A minibinder for a bacterial lactose transporter subunit, round by round

The target is the PTS lactose transporter subunit IIB from Bacteria.

Target sequence: MKIMVVCGNGLGSSFIMELNVKKALKELGKTAEVDHTDLTSAKSVQADIFIGAADIMSQLEDGKRTIINLENMMSIPEIKSKLEPHLA

Starting binder sequence: SRREFRRFLRLWIMVLEAALRDPEYRRLLKRIIAVDVEYALRVGPRELRREAARLRRYAERYPADSPRLSREARRFARFLRRQL

Predicted starting complex, target first:
Amino acid sequence: MKIMVVCGNGLGSSFIMELNVKKALKELGKTAEVDHTDLTSAKSVQADIFIGAADIMSQLEDGKRTIINLENMMSIPEIKSKLEPHLA
Amino acid sequence: SRREFRRFLRLWIMVLEAALRDPEYRRLLKRIIAVDVEYALRVGPRELRREAARLRRYAERYPADSPRLSREARRFARFLRRQL
Repeated sequence: MKIMVVCGNGLGSSFIMELNVKKALKELGKTAEVDHTDLTSAKSVQADIFIGAADIMSQLEDGKRTIINLENMMSIPEIKSKLEPHLA
Repeated sequence: SRREFRRFLRLWIMVLEAALRDPEYRRLLKRIIAVDVEYALRVGPRELRREAARLRRYAERYPADSPRLSREARRFARFLRRQL
């Protein structure tokens, strides 16, 4: 399973969000490949889950991707609760 | 767009303050600065570019845990807040 963190052109927030997704997976006792990309590259990248801020993720939505919108990328509880339904 | 740019500033403030507050995020501080400064230098207004270039010089000179870099990053975060 591959999880792609998507940030706009800011990129610095992607390092923190990727770290927090990895923390959430560890607390859930799950494993997955986690990587990050910008929005432009995300349109052509393959992943099982795309996660990021709602306004960024709305630009990626095409009805075929699994999109997770985060309200607070610093909230490990939010990330866990939104990831858990998609994890085996 | 102006909305996207203001969102970038809010996120930058958030991640800078997190890195200054939490040792686990602190090790990412210089990477955060390097990437976000590059964006700011490319698309930001003149005053932001000047302040970002100054922050980059501190990040190049001092280690991530130095008081000098911490003080400059806090000063820079306050500057960003005034731009909102």

Every structure and every binding outcome described here is computed, with no experiment behind it, so whether any of these designs really binds is unknown.

The first round makes three substitutions in the binder: valine 15 to isoleucine on helix 1, and glutamate 24 to lysine and tyrosine 25 to arginine on helix 2. In the starting design, Val15 rests against the target's Ser13 and Ile16. Glu24 forms a salt bridge with the target's Lys23, while Tyr25 lies across Ile16, Leu19, Asn20 and Met74 and hydrogen-bonds to Asn20. Predicted binding is sharply reduced, and the model finds no placement it trusts. A likely contributor is charge: a lysine at 24 would face the target's Lys23, positive against positive. The starting design remains the current lead.

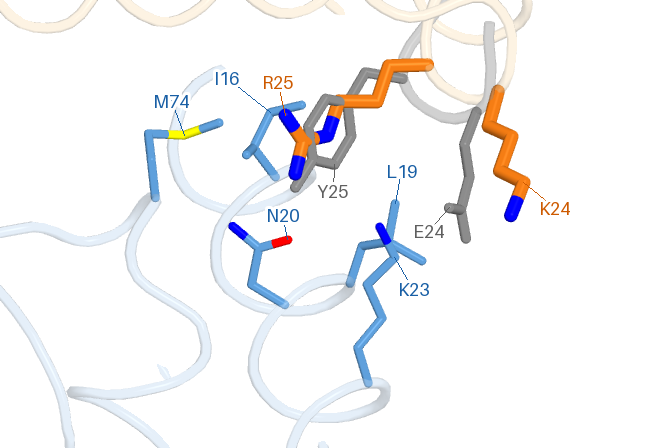
Tyrosine 25 to arginine and glutamate 24 to lysine, with the old side chains in gray, the new ones in orange and target residues Ile16, Leu19, Asn20, Lys23 and Met74 in blue. Each close-up shows one of several predicted models, with close polar atoms joined by dashes; the text goes by what most predictions agree on, which may be fewer bonds.

The next round changes arginine 7 to tyrosine and methionine 14 to glutamate on helix 1, and valine 35 to alanine on helix 2. Arg7 holds a salt bridge to the target's Asp55, Met14 sits on the loop residues Met73 and Met74, and Val35 touches Leu11 and Phe15. Predicted binding is reduced, so the lead stays as it was. The whole binder shifts: Tyr7 only grazes Met73, Glu14 brushes Asn72 and Met74, and Ala35 now meets Gly12. Binder Phe8 also loses the target's Gly10. One probable cause is that tyrosine, being uncharged, cannot replace arginine's salt bridge.

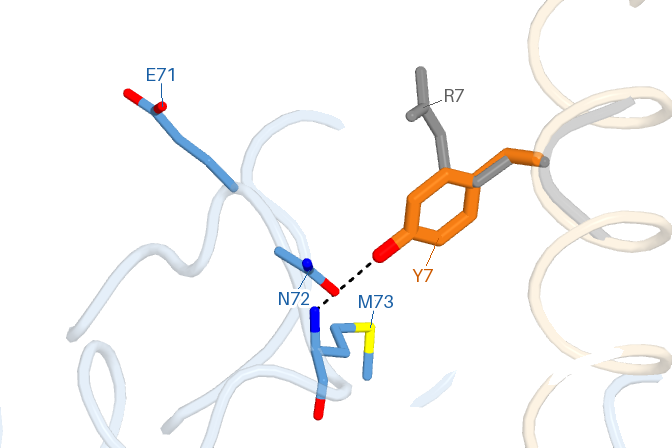
Arginine 7 to tyrosine, with the old binder laid onto the new pose and target residues Glu71, Asn72 and Met73 drawn.

Three neighbors on helix 2 change next: valine 35 to glutamine, aspartate 36 to threonine and tyrosine 39 to asparagine. Val35 touches the target's Leu11 and Phe15, the Asp36 side chain hydrogen-bonds to the backbone of Gly12, and Tyr39 covers Asn9. Predicted binding is sharply reduced, with no reliable pose to read contacts from. The substitutions are dropped. Glutamine may suit position 35 poorly because it puts a longer, polar chain where valine met two nonpolar residues, but the round cannot separate the three changes.

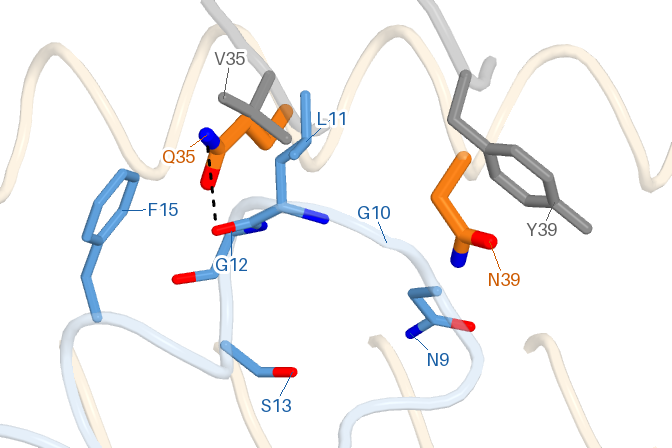
Valine 35 to glutamine and tyrosine 39 to asparagine, beside target residues Asn9, Gly10, Leu11, Gly12, Ser13 and Phe15.

Now glutamate 4 becomes asparagine, and tyrosines 25 and 39 both become phenylalanine. Glu4, near the start of helix 1, merely grazes the target's Gln59. Tyr25 has its broad contact with Ile16, Leu19, Asn20 and Met74 plus the hydrogen bond to Asn20, and Tyr39 rests on Asn9. Predicted binding falls sharply and the pose is no longer dependable, leaving the lead in place. Phenylalanine keeps the aromatic ring and loses only the hydroxyl, so the missing polar group, including Tyr25's means of bonding to Asn20, is a reasonable suspect.

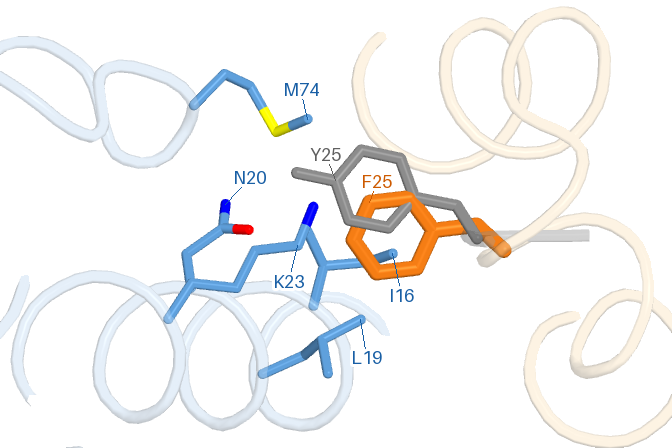
Tyrosine 25 to phenylalanine, laid onto the earlier design's pose, with target residues Ile16, Leu19, Asn20, Lys23 and Met74.

In the following round, all on helix 2, glutamate 24 becomes aspartate, isoleucine 32 becomes lysine and tyrosine 39 becomes tryptophan. Glu24 pairs with the target's Lys23, Ile32 nestles against Gly12 and Ile16, and Tyr39 covers Asn9. Predicted binding is again much reduced, without a trustworthy pose, and the starting design is kept. The lysine at 32 is the easiest to fault, since it would bring a positive charge to a spot where isoleucine meets nonpolar Ile16.

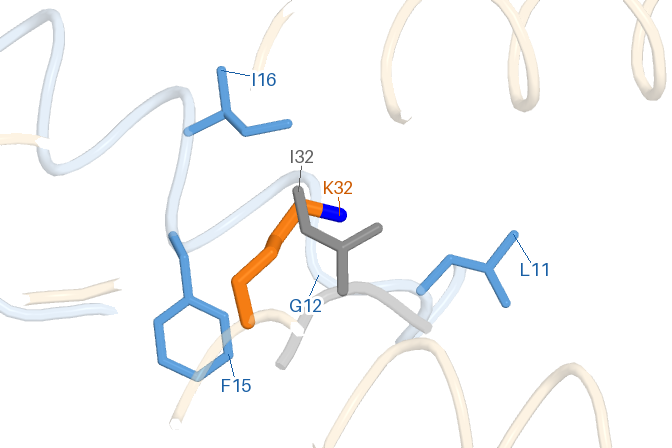
Isoleucine 32 to lysine, near target residues Leu11, Gly12, Phe15 and Ile16.

Next come arginine 7 to asparagine, isoleucine 32 to phenylalanine and aspartate 36 to isoleucine. The old residues supply the salt bridge to the target's Asp55, the contact with Gly12 and Ile16, and the hydrogen bond to Gly12's backbone. Predicted binding is sharply reduced and nothing is carried forward. The binder moves: Phe32 reaches Phe15, Ile16 and Leu19, but Asn7 and Ile36 have no lasting contact with the target. Binder Trp12 picks up Ile16 and a side-chain hydrogen bond to the backbone of the target's Leu11, while Phe8, Met14 and Val15 lose partners. The new contacts probably do not make up for the lost polar ones at 7 and 36.

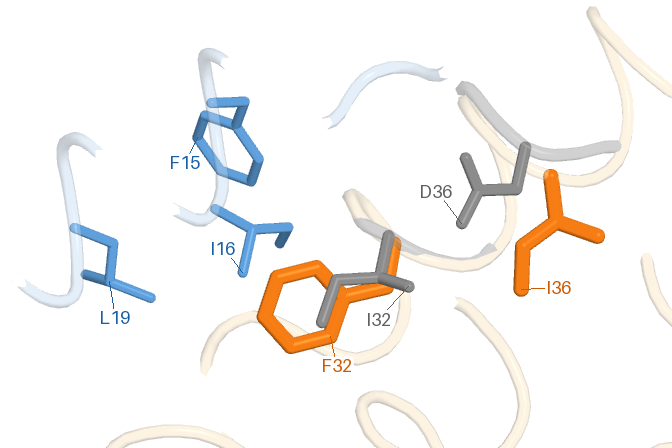
Isoleucine 32 to phenylalanine and aspartate 36 to isoleucine, with the old binder laid onto the new pose and target residues Phe15, Ile16 and Leu19.

This round takes alanine 18 to threonine on helix 1, and leucine 28 to tyrosine and isoleucine 32 to valine on helix 2. Ala18 grazes the target's Met74, Leu28 sits on Phe15 and Ile16, and Ile32 fills in against Gly12 and Ile16. Predicted binding is reduced, and the lead does not change. Thr18 now rests firmly on Met74 and Tyr28 adds Leu19, yet Val32 swaps Gly12 for Phe15, and Met14 lets go of Met73. Valine is smaller than isoleucine, which may explain the lost Gly12 contact; the contacts do not otherwise settle the result.

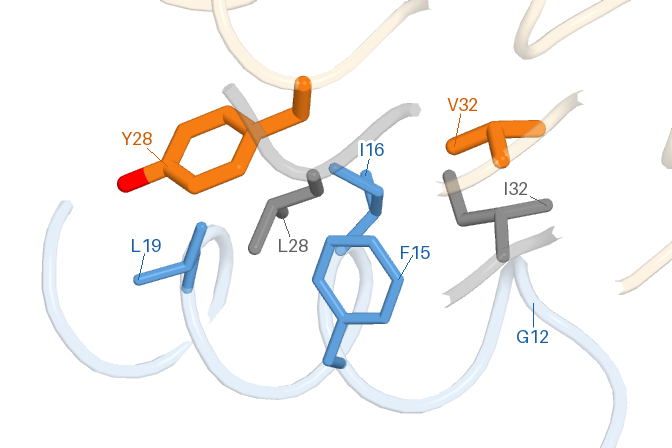
Leucine 28 to tyrosine and isoleucine 32 to valine, beside target residues Gly12, Phe15, Ile16 and Leu19.

Leucine 11 to aspartate, valine 15 to serine and valine 35 to alanine are tried together. Leu11 on helix 1 only brushes the target's Ser13, Val15 meets Ser13 and Ile16, and Val35 meets Leu11 and Phe15. Predicted binding is improved, and all three substitutions enter the current lead. Asp11 and Ser15 both sit against Ser13, and Ala35 keeps Phe15. Elsewhere, binder Phe8 gains Asn9 and Asp36 gains Gly10. Smaller side chains at 15 and 35 may give the helices room to settle against the target, though the round does not show which change matters most.

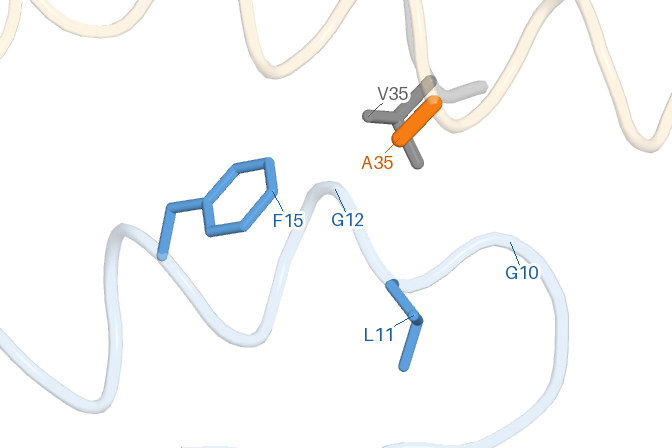
Valine 35 to alanine, with target residues Gly10, Leu11, Gly12 and Phe15.

On this new lead, arginine 2 and alanine 18 both become glutamate, and leucine 28 becomes valine. Arg2 has no lasting contact with the target, Ala18 rests on Met74, and Leu28 on Phe15 and Ile16. Predicted binding is reduced, so the substitutions are set aside. Glu18 reaches Ile16 as well as Met74, and Val28 trades Ile16 for Leu19, while Phe8, Tyr25 and Ala35 each lose a contact. A plausible fault is Glu18, which brings a negative charge to two nonpolar target residues.

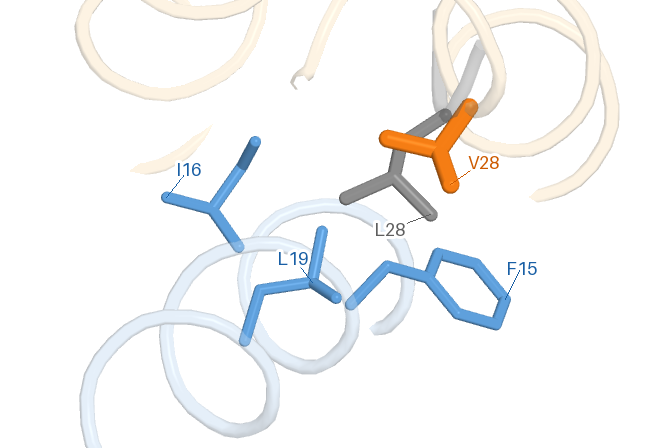
Leucine 28 to valine, near target residues Phe15, Ile16 and Leu19.

Helix 2 then takes glutamate 24 to serine, tyrosine 25 to glutamine and isoleucine 32 to valine. Glu24 keeps its salt bridge to the target's Lys23, Tyr25 its wide contact and its hydrogen bond to Asn20, and Ile32 its place on Gly12 and Ile16. Predicted binding is sharply reduced, no convincing pose emerges, and the lead stands. Glutamine can still hydrogen-bond, but it has no aromatic ring to cover the several residues that Tyr25 spans, which is one likely reason.

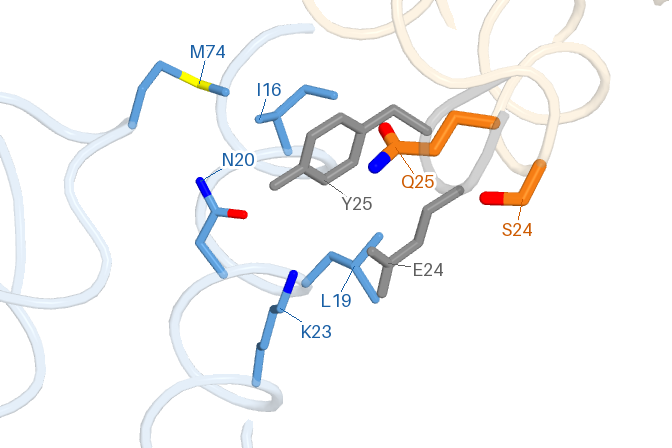
Tyrosine 25 to glutamine and glutamate 24 to serine, laid onto the earlier design's pose, with target residues Ile16, Leu19, Asn20, Lys23 and Met74.

Leucine 28 to isoleucine, arginine 31 to tryptophan and tyrosine 39 to asparagine follow. Leu28 touches the target's Phe15 and Ile16, and Arg31 lies on Phe15. Tyr39 now hydrogen-bonds to Asn9 and covers both Asn9 and Gly10. Predicted binding drops sharply, and the lead is unchanged. Ile28 actually adds Leu19 and Trp31 holds Phe15, but Asn39 has no steady contact, and Ser15, Ala35 and Asp36 lose theirs. Asparagine is probably too small to do what the tyrosine did.

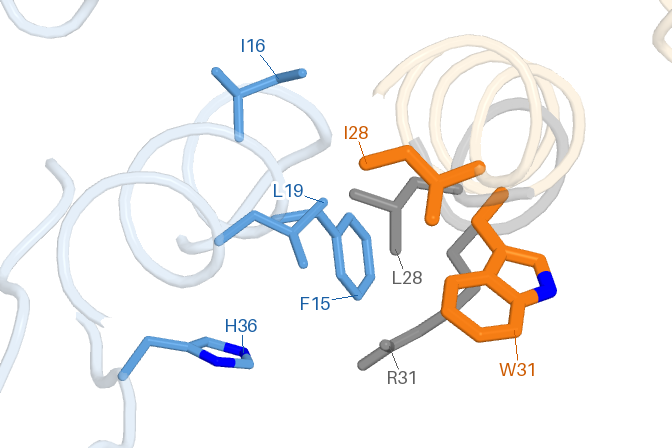
Leucine 28 to isoleucine and arginine 31 to tryptophan, with target residues Phe15, Ile16, Leu19 and His36.

Another round changes aspartate 11 to proline, glutamate 24 to leucine and isoleucine 32 to threonine. Asp11 rests on the target's Ser13, Glu24 is paired with Lys23, and Ile32 sits against Gly12 and Ile16. Predicted binding is greatly reduced and the pose is unreliable, so none of this is kept. Proline tends to break helices, and position 11 lies within helix 1, which makes it a strong suspect, though not an isolated one.

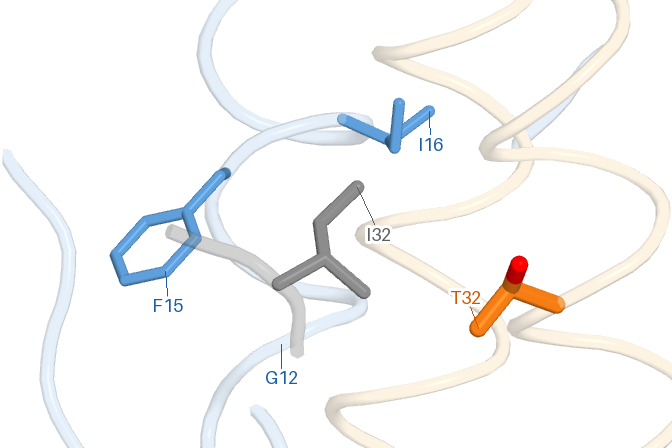
Isoleucine 32 to threonine, laid onto the earlier design's pose, with target residues Gly12, Phe15 and Ile16.

Tryptophan 12 to phenylalanine, glutamate 24 to methionine and leucine 28 to valine make up the next set. Trp12 has no steady contact with the target, Glu24 forms the salt bridge to Lys23, and Leu28 meets Phe15 and Ile16. Predicted binding is improved, and this version becomes the current lead. Phe12 still stays clear of the target, Met24 lies against Lys23 without a salt bridge, and Val28 touches Phe15 and Leu19. Methionine's long, flexible, nonpolar chain may sit well along the hydrocarbon part of the lysine. Some contacts vanish too, from Phe8 to Asn9 and from Ala18 to Met74, so the contacts alone do not account for the gain.

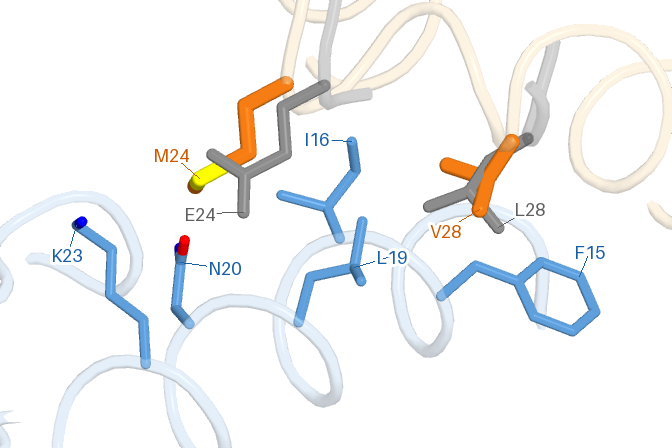
Leucine 28 to valine and glutamate 24 to methionine, beside target residues Phe15, Ile16, Leu19, Asn20 and Lys23.

From here, methionine 14 becomes aspartate, arginine 31 becomes isoleucine and isoleucine 32 becomes phenylalanine. Met14 rests on the target's Met74, Arg31 on Phe15, and Ile32 on Gly12 and Ile16. Predicted binding is sharply reduced, with no settled pose, and the lead holds. Aspartate would set a short, charged group against nonpolar Met74, a likely mismatch.

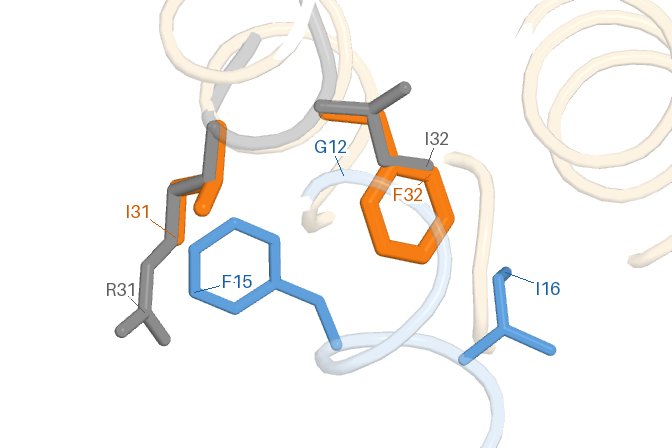
Isoleucine 32 to phenylalanine and arginine 31 to isoleucine, laid onto the earlier design's pose, with target residues Gly12, Phe15 and Ile16.

Helix 1 takes the next three: glutamate 4 to asparagine, arginine 7 to lysine and phenylalanine 8 to glycine. Glu4 grazes the target's Asn9, Arg7 has its salt bridge to Asp55 and also touches Ile56, and Phe8 covers Gly10. Predicted binding falls sharply, and the changes are discarded. Lys7 is left just brushing Asp55, Gly8 just brushing Leu11, and Tyr39 loses its hydrogen bond to Asn9. Glycine has no side chain to replace the phenylalanine ring, which probably hurts.

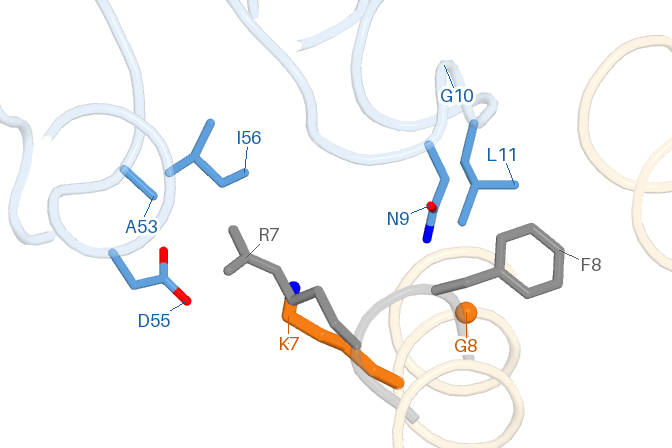
Arginine 7 to lysine and phenylalanine 8 to glycine, near target residues Asn9, Gly10, Leu11, Ala53, Asp55 and Ile56.

Aspartate 11 to histidine, alanine 35 to aspartate and aspartate 36 to glycine come next. Asp11 and Ala35 make only light contact, Asp11 with the target's Ser13 and Ala35 with Gly10 through Gly12 and Phe15. Asp36 sits on Gly10 and hydrogen-bonds to Gly12's backbone. Predicted binding is sharply reduced, and the lead is retained. Yet His11 hydrogen-bonds to Ser13, and the Asp35 side chain bonds to the backbone of Leu11 and Gly12. Gly36 can only graze Gly10. The loss of the Asp36 side chain may matter, but the added hydrogen bonds leave the size of the drop unexplained.

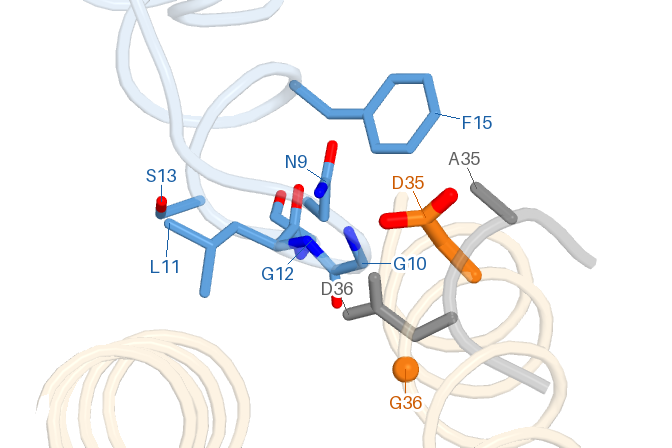
Alanine 35 to aspartate and aspartate 36 to glycine, with target residues Asn9, Gly10, Leu11, Gly12, Ser13 and Phe15.

Larger side chains arrive with methionine 14 to tryptophan and alanine 35 to tyrosine, alongside tyrosine 39 to leucine. Met14 touches the target's Met74, Ala35 lightly meets the Gly10 to Gly12 stretch and Phe15, and Tyr39 bonds to Asn9 and covers Gly10. Predicted binding is much reduced, and the lead survives intact. Trp14 gains Ser13 and Ile16, and Tyr35 rests on Phe15, but Leu39 only skims Asn9 and Leu11, and Phe8 and Asp36 both lose Gly10. The added bulk may push the binder away from the glycine.

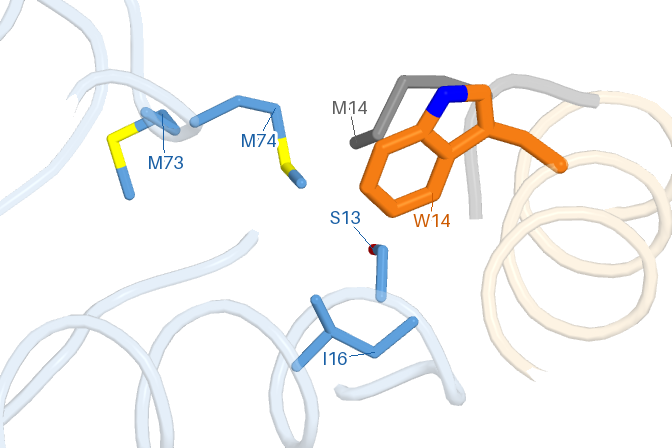
Methionine 14 to tryptophan, beside target residues Ser13, Ile16, Met73 and Met74.

Serine 15 to valine, methionine 24 to glutamate and alanine 35 to valine restore the starting residues at three positions. Ser15 rests on the target's Ser13, Met24 on Lys23, and Ala35 makes its light contacts around Gly10 to Gly12 and Phe15. Predicted binding is sharply reduced, so the lead keeps its serine, methionine and alanine. Val15 regains Ile16 and Val35 sits more firmly on Gly10, Leu11 and Phe15, but Glu24 merely grazes Leu19 and Lys23, with no salt bridge. That lost hold on Lys23 may contribute; the extra valine contacts clearly do not rescue the design.

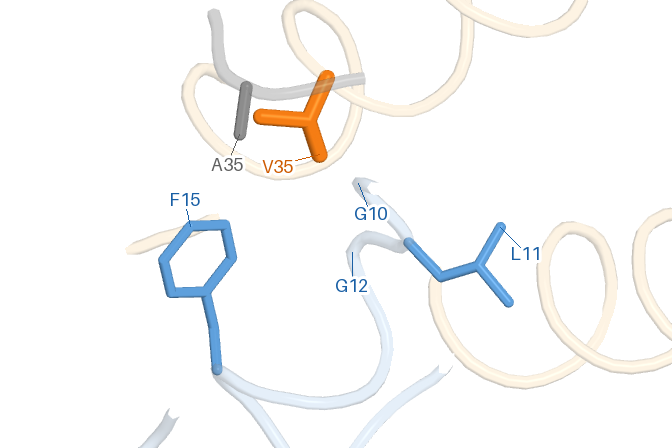
Alanine 35 to valine, with target residues Gly10, Leu11, Gly12 and Phe15.

The overall best is therefore the lead that gained Phe12, Met24 and Val28 on top of Asp11, Ser15 and Ala35. Its predicted binding is far better than the starting design's.

Final binder sequence: SRREFRRFLRDFIMSLEAALRDPMYRRVLKRIIAADVEYALRVGPRELRREAARLRRYAERYPADSPRLSREARRFARFLRRQL

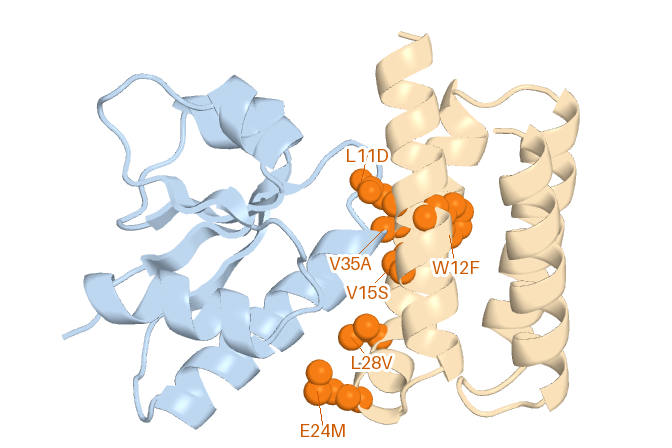
The whole final complex, with the target in pale blue, the binder in pale orange and the side chains that differ from the start as orange spheres.

What the predictions favor is a binder whose first two helices cover the target's helix from Gly12 to Lys23 and the loops beside it. Because substitutions were always tested in threes, each lesson here is a tendency, not a proof. At position 7, arginine is favored for its salt bridge to Asp55; tyrosine, asparagine and even lysine all came with losses. Tyrosines are favored at 25 and 39, where each combines an aromatic ring with a hydrogen bond, to Asn20 and Asn9 respectively, and every replacement tried accompanied a sharp drop. Aspartate is favored at 36, where its side chain reaches the backbone of Gly12.

The nonpolar positions call for fit. Isoleucine at 32 outlasted smaller, larger and charged alternatives. Methionine at 14 suits the Met74 loop, where acidic residues and tryptophan fared poorly. Phenylalanine at 8 covers Gly10, and glycine there came with a large loss. Position 28 accepts valine in the best design, although the same change also appeared in a losing set.

Small residues look best at 15 and 35, serine and alanine, facing Ser13 and the glycine-containing loop. Alanine 35 did appear in one losing set, but bulkier residues there never came out ahead. Opposite Lys23, methionine is the best choice seen at 24, and a lysine is best avoided. More broadly, the predictions warn against proline within helix 1, against charge pressed onto nonpolar target residues, and against judging a design by its number of contacts, since several variants gained contacts and still lost ground.